Nanobody design against a sigma-70 region 4 domain protein

The target is an RNA polymerase sigma factor 70 region 4 type 2 domain-containing protein from an Actinomycetes bacterium, possibly one domain of it: MVDALWRAIDRLDLDLKLAILLRDVAGFSYSEIGEILEITLPTVKWRIYKAREGVQLALARQGLTPATDDEQAAATG

The starting binder is a nanobody (VHH): QVQLQESGGGLVQAGGSLRLSCAASGRTSGTLVIGWFRQAPGTEREFVAAIIWSTGNTYYADSVKGRFTISIDKAKNTVYLQMNSLKPEDTAVYYCAAIVREASGEHDLYWGQGTQVTVSS

Co-folded model of the target and the binder:
């Protein structure tokens, strides 16, 4: 599990990776991320949403322990 | 391309101090933020600190607030991490990372090779 999160983040497209790193790892606010990356607030929100979705899918594929059932898709919610 | 070179790691006694440097070279004109992450064996990389290039605003993980200070020397394209009151829990490889906006408008993420910090009791 420890390495699985980082591997999931590392596989994201770069724009998604940057958004989730700034938001969920470093703790910047959405407005700060928009200012740092010079992108709009809606774009920040969309990228974070997609990045979290991608991480959830990747974690489900790698570590099925928390939820293995119907899970190749559903564990990824 | 941007290259990041960390230096200043080493062995230090608990309660001691160490200063890390991250020198950026290459096409650095689009640098937006430089920061530090760390990773101990068997753990995930952890955010430590970051500084916004244009404003100088700083951000710290809760675990290091009050002990670590990040600063920037824009003339040298170098970021420093002053680490005081070191604890064995601070033992890790410390990585510098930079987010750069390229001339194309796209963002890139660069990492240094890492520098080892070992805090003995």
């Amino acid at each position: 599990m420890v390495d699985a999160l980082w591997r999931a983040i590392d596989r994201l497209d770069l724009d998604l990776k940057l958004a989730i790193l700034l938001r969920d790892v470093a703790g910047f606010s959405y407005s700060e991320i928009g200012e740092i990356l010079e992108i709009t607030l809606p774009t920040v929100k969309w990228r974070i949403y997609k990045a979290r979705e991608g991480v959830q899918l990747a974690l489900a594929r790698q570590g099925l322990t928390p939820a293995t059932d119907d899970e190749q898709a559903a564990a990824t919610g | 391309q941007v290259q990041l070179q960390e230096s200043g790691g080493g062995l230090v006694q608990a309660g001691g101090s160490l200063r890390l440097s991250c020198a950026a070279s290459g096409r650095t004109s689009g640098t937006l933020v430089i920061g530090w992450f760390r990773q101990a064996p068997g753990t995930e990389r952890e955010f430590v600190a970051a500084i916004i290039w244009s404003t100088g605003n700083t951000y710290y993980a809760d675990s290091v607030k009050g002990r670590f200070t990040i600063s920037i020397d824009k003339a040298k394209n170098t970021v420093y991490l002053q680490m005081n009151s070191l604890k064995p829990e601070d033992t890790a490889v410390y990585y510098c990372a930079a987010i750069v906006r390229e001339a194309s408008g796209e963002h890139d993420l660069y990492w240094g090779q890492g520098t080892q910090v070992t805090v003995s009791s």

The site on the target is largely helical, with nonpolar residues such as Trp6, Leu14, Leu18, Leu22, Val25, Ile36 and Leu37, and loop residues including Phe28 and Glu38. The nanobody meets it with all three CDRs and part of its framework. Numbering is sequential along each chain and follows no antibody scheme. All structures here are modeled, so every effect on binding is a prediction and not a measurement. Each candidate is compared with the parent sequence, the best design up to that point.

The first candidate has lysine in place of Leu32, a CDR1 residue resting against the target's Ile36. Predicted affinity rises, and this becomes the parent sequence. The lysine keeps that contact and adds a salt bridge to the target's Glu38, which probably outweighs the binder's His107 losing its touch on target Leu18 and its hydrogen bond to the target Leu37 backbone.

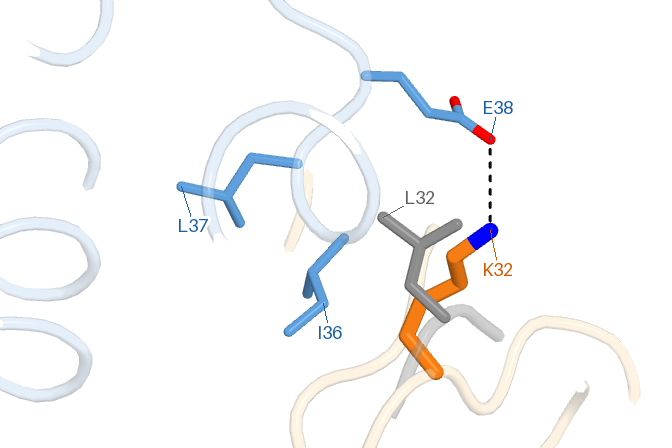
Lysine in place of Leu32 near target Ile36, Leu37 and Glu38, with the old side chain gray, the new one orange and target residues blue. Throughout, dashed lines are the polar contacts of just the one model drawn; the text counts only contacts that most of the models share.

The next has aspartate in place of Ser29 in CDR1, with glutamine in place of Glu106 and asparagine in place of Asp108 in CDR3. Of the old residues, only Asp108 reaches the target, grazing Leu14. The candidate ranks better, and all three changes are carried forward. Asp29 makes no steady contact, Gln106 brushes target Leu14, Asn108 settles against it, and the binder's His107 gains contact with target Glu38. Neutral amides may suit that leucine better than acids do, but no change is tested alone.

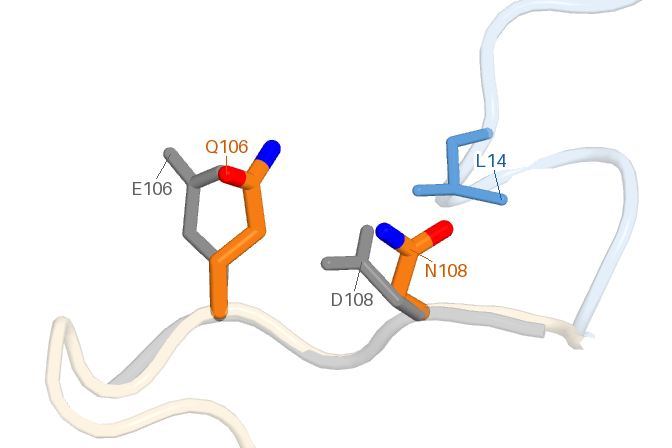
Asparagine in place of Asp108 and glutamine in place of Glu106, beside target Leu14.

In CDR2, asparagine goes in place of Thr55, which has no lasting contact with the target. The change is predicted to be tolerated, with no gain, and the parent sequence stands. Asparagine also stays clear of the target, which probably explains the indifference.

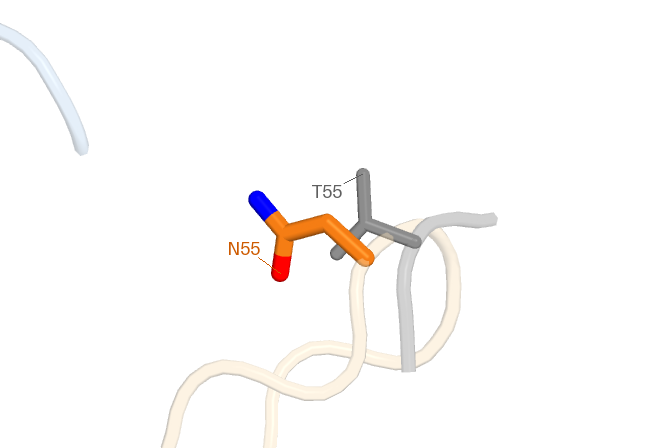
Asparagine in place of Thr55, with no target residue close enough to draw.

One candidate combines glycine in place of Tyr59, tyrosine in place of Arg101 and alanine in place of Asn108. In the parent, CDR2's Tyr59 lies against target Phe28 and Glu32 and hydrogen-bonds to the latter, CDR3's Arg101 forms a salt bridge with target Glu38, and Asn108 rests on target Leu14. By the model, it is less likely to bind, and it is dropped. Only glancing contacts remain: Gly59 with target Ala26 and Phe28, Tyr101 with Glu38, and Ala108 with Leu14. Framework hydrogen bonds to target Asp3 and Trp6 also go, as does His107's contact with Glu38. The blame cannot be divided among the changes.

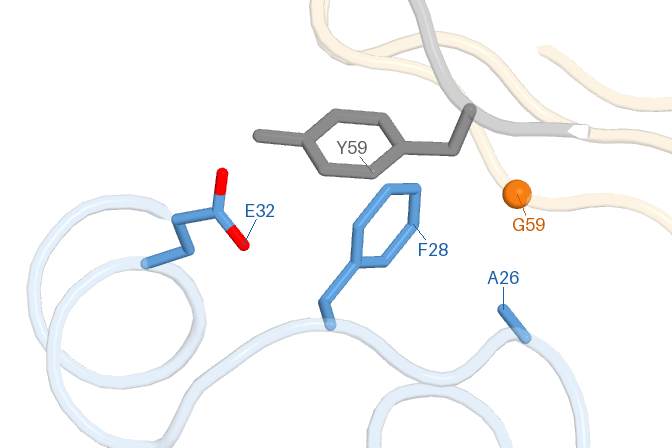
Glycine in place of Tyr59, with target Ala26, Phe28 and Glu32.

Arginine is tried in place of Lys32, which touches target Ile36 and pairs with Glu38. Predicted affinity holds level, so lysine stays. Arginine keeps the salt bridge and hydrogen-bonds to the backbone of target Glu35 and Ile36, while the binder's His107 gains a hydrogen bond to Glu38. These extras bring no advantage, suggesting that a positive charge on a long side chain is what counts.

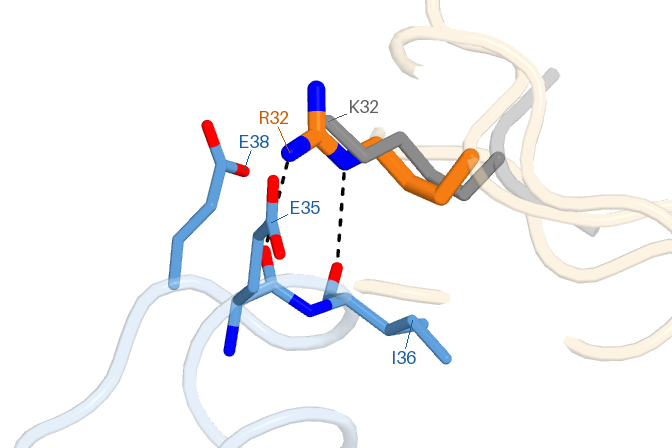
Arginine in place of Lys32, with target Glu35, Ile36 and Glu38.

Glutamine goes in place of Ile99, a CDR3 residue nestled against target Leu18 and Leu22. The candidate ranks far worse and is discarded. The model cannot place it on the target with confidence, plausibly because an amide is a poor partner for leucines, which offer it no hydrogen bonds.

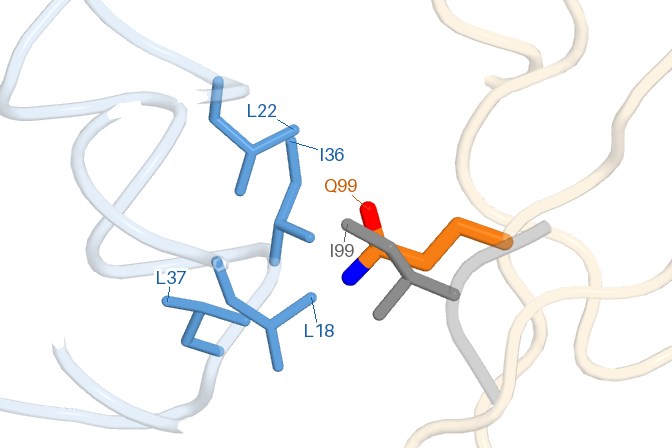
Glutamine in place of Ile99, with target Leu18, Leu22, Ile36 and Leu37.

Threonine in place of Ile99 alters the same contact with target Leu18 and Leu22. Predicted affinity falls sharply, and isoleucine stays. Threonine only skims target Leu18 and Ile36; the binder's Val33 gains contact with target Phe28, and its Gln39 loses a hydrogen bond to target Asp3. Although branched like isoleucine, threonine is probably too short and polar for this spot.

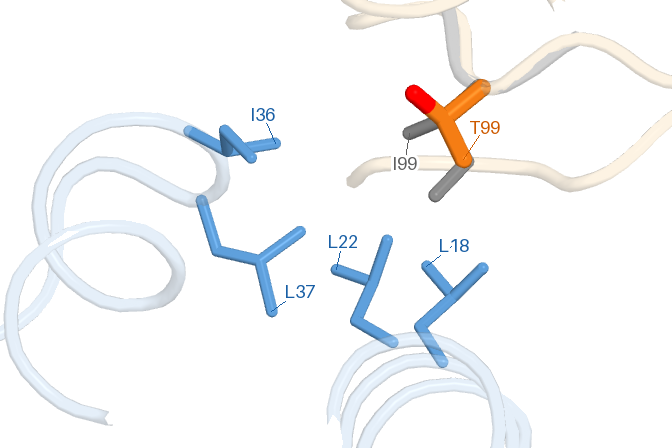
Threonine in place of Ile99, with target Leu18, Leu22, Ile36 and Leu37.

Further along CDR3, phenylalanine goes in place of Leu109, which leans on target Leu18. This is predicted to be very damaging and is not kept. The ring still meets Leu18, though the binder's His107 loses contact with target Glu38. The contacts hardly explain so large a drop; the bulkier ring may fit awkwardly.

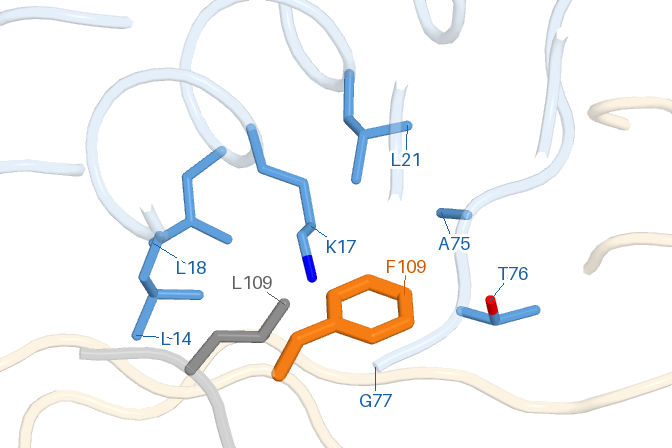
Phenylalanine in place of Leu109, with target Leu14, Lys17, Leu18, Leu21 and Ala75 to Gly77.

Another candidate has isoleucine in place of Leu109, again at the contact with target Leu18. It ranks about the same, leaving the parent sequence unchanged. The contact persists, as might be expected of an aliphatic side chain of equal size.

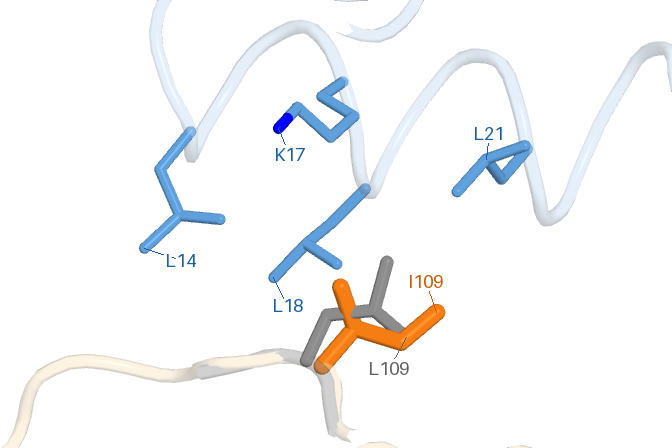
Isoleucine in place of Leu109, with target Leu14, Lys17, Leu18 and Leu21.

Glutamate in place of Arg101 reverses the charge of a residue paired with target Glu38. The model makes this candidate much less likely to bind, and it is set aside. No reliable pose emerges. The likely cause is that an attraction has become a repulsion between two acids.

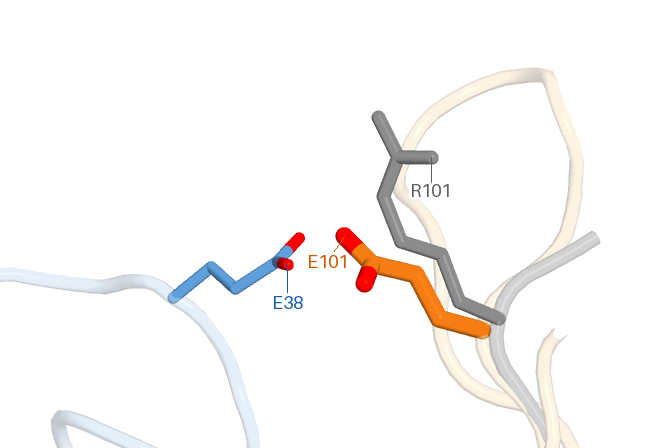
Glutamate in place of Arg101 near target Glu38, with the candidate laid onto the parent's pose.

Lysine is tried in place of Ile99, the partner of target Leu18 and Leu22. It ranks far below the parent sequence, which stands. The model finds no convincing arrangement for the complex. Burying a charge among leucines is costly, and with the glutamine and threonine results this suggests that the position needs a nonpolar side chain.

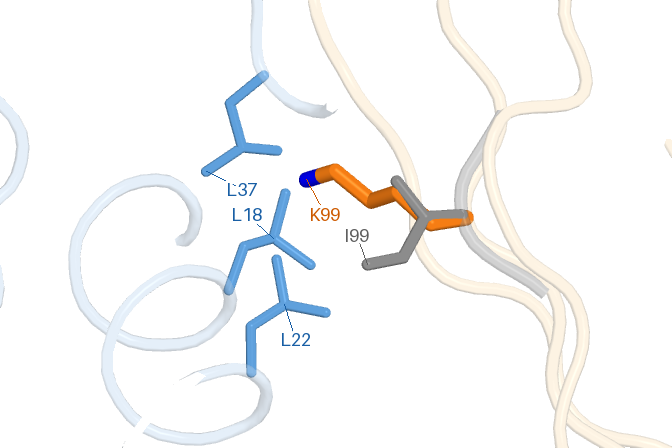
Lysine in place of Ile99 near target Leu18, Leu22 and Leu37, with the candidate laid onto the parent's pose.

Proline goes in place of Leu109, which rests on target Leu18. Predicted affinity falls steeply, so leucine remains. Proline touches both target Leu14 and Leu18, and the binder's Gln106 also closes on Leu14, so lost contacts are not the explanation. Proline restricts the backbone and removes its amide hydrogen, which may strain CDR3.

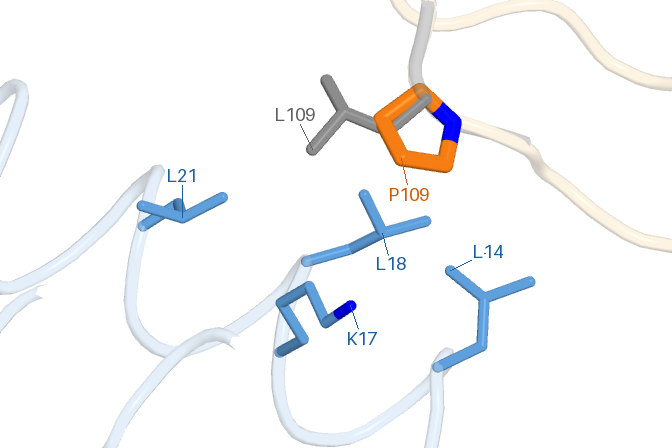
Proline in place of Leu109, with target Leu14, Lys17, Leu18 and Leu21.

Back in CDR2, arginine goes in place of Gly56, which makes no steady target contact. The candidate ranks level with the parent sequence and is not adopted. Arginine finds no lasting partner either, so added positive charge seems to do little unless it reaches an acid.

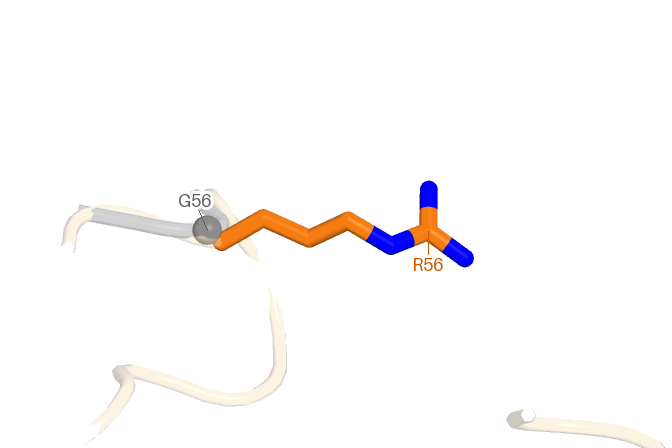
Arginine in place of Gly56, with no target residue close enough to draw.

Threonine goes in place of Ile34, a CDR1 residue with no regular contact with the target. The change is predicted to be advantageous and joins the parent sequence. Threonine does not engage the target either, so the contacts leave the gain unexplained. An indirect effect on how the loops sit is possible.

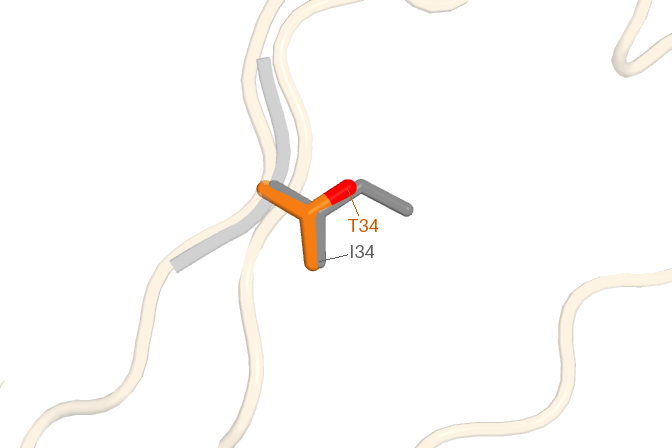
Threonine in place of Ile34, with no target residue close enough to draw.

The next candidate has phenylalanine in place of Lys32, threonine in place of His107 and leucine in place of Asn108. In the parent, Lys32 touches target Ile36 and pairs with Glu38, His107 hydrogen-bonds to the Ile36 backbone and lies against Leu37 and Glu38, and Asn108 grazes Leu14. The combination ranks far worse and is dropped. It yields no dependable pose. Disturbing both of these partners of Glu38 is a plausible cause, though no single change can be blamed.

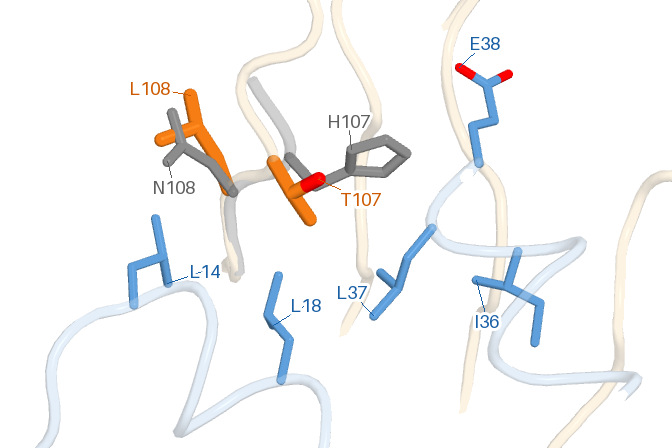
Threonine in place of His107 and leucine in place of Asn108 near target Leu14, Leu18, Ile36, Leu37 and Glu38, with the candidate laid onto the parent's pose.

Leucine goes in place of Ile52, a CDR2 residue touching target Phe28 and Ile36. By the model, binding is about as likely as before, and isoleucine stays. Leucine keeps only the Ile36 contact, and the binder's Tyr59 no longer lies against target Glu32. This spot appears to allow some variation in nonpolar shape.

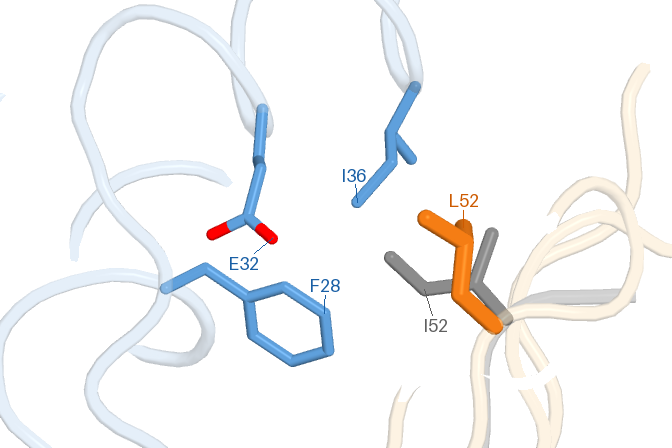
Leucine in place of Ile52, with target Phe28, Glu32 and Ile36.

Asparagine is tried in place of Tyr59, which lies against target Phe28 and Glu32 and hydrogen-bonds to the latter. Predicted affinity rises, making this the parent sequence. Asparagine keeps the Phe28 contact and hydrogen-bonds to the backbone of target Ala26 and Gly27, while the binder's Trp111 loses contact with target Trp6. The short amide probably suits the backbone exposed where the target's helix turns into a loop, offering bonds that neither tyrosine nor glycine makes.

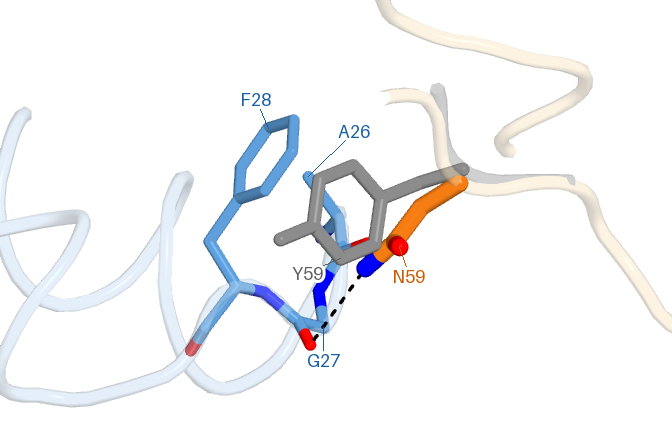
Asparagine in place of Tyr59 near target Ala26, Gly27 and Phe28, with the previous binder laid onto the new pose.

Phenylalanine goes in place of His107, which hydrogen-bonds to the target's Ile36 backbone and rests against Leu37 and Glu38. The change is predicted to be tolerated but no better, so histidine stays. The new ring covers the same target residues without the hydrogen bond. The binder's Trp111 regains target Trp6, and Arg101 loses its close packing with Glu38. A ring's surface contact seems able to stand in for the bond.

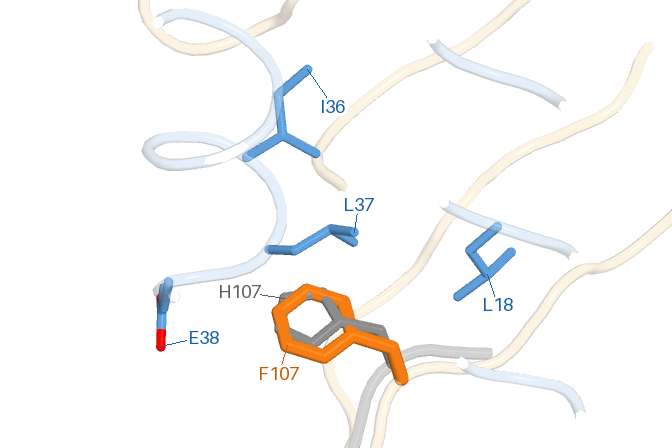
Phenylalanine in place of His107, with target Leu18, Ile36, Leu37 and Glu38.

Another combination has threonine in place of Lys32, tyrosine in place of Asn59 and glutamate in place of Gln106. Lys32 touches target Ile36 and pairs with Glu38, Asn59 bonds to the Ala26 and Gly27 backbone beside Phe28, and Gln106 has no steady contact. Predicted affinity falls a long way, and the parent sequence stands. The pose shifts: Thr32 only grazes target Ile36, Tyr59 returns to Phe28 and Glu32, and Glu106 has no partner. The binder's Ile52 and Asn57 lose target Glu32, while Trp111 regains Trp6. Giving up both the salt bridge and the backbone bonds probably hurts, but each change's share is unknown.

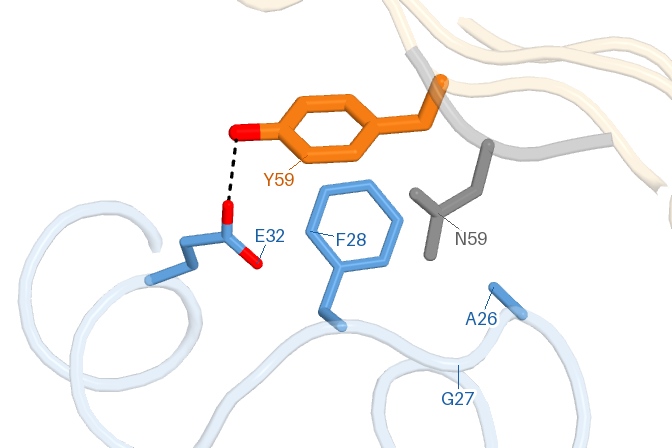
Tyrosine in place of Asn59, with target Ala26, Gly27, Phe28 and Glu32.

The best design overall carries Asp29, Lys32, Thr34, Asn59, Gln106 and Asn108. It ranks far better than the start, and the model is confident of its interface. Its sequence is: QVQLQESGGGLVQAGGSLRLSCAASGRTDGTKVTGWFRQAPGTEREFVAAIIWSTGNTNYADSVKGRFTISIDKAKNTVYLQMNSLKPEDTAVYYCAAIVREASGQHNLYWGQGTQVTVSS

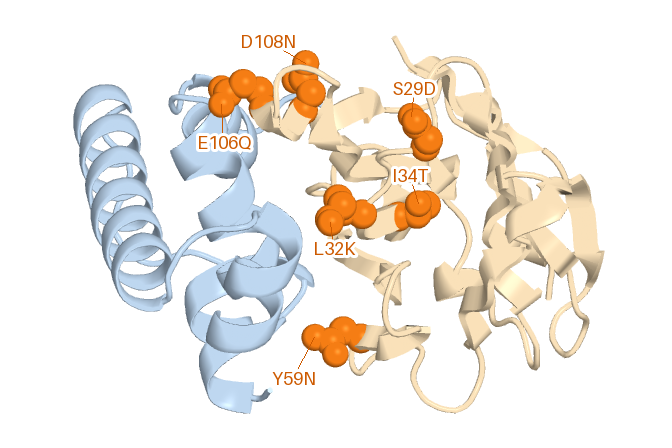
The whole final complex, with the target pale blue, the binder pale orange and the side chains that differ from the start as orange spheres.

The predictions favor a binder that covers this target's nonpolar surface and brings positive charge to its Glu38. On the binder, that means isoleucine at 99 against target Leu18 and Leu22, leucine or isoleucine at 109, arginine at 101, and lysine or arginine at 32. Histidine or phenylalanine serves at 107 beside target Leu37. In CDR2, they favor asparagine at 59 for the backbone of target Ala26 and Gly27, and accept isoleucine or leucine at 52 against target Ile36. The binder's Val33, Phe37, Arg45, Phe47, Ala50 and Asn57 also support the modeled interface, though none is varied.

Threonine at binder position 34 is favored for unclear reasons, and the amides at 106 and 108 only as a group with Asp29. The changes tried at 55 and 56 make little difference. What the predictions warn against is a polar or charged residue at 99, an acid at 101, phenylalanine or proline at 109, and combinations that give up a salt bridge to the target's Glu38.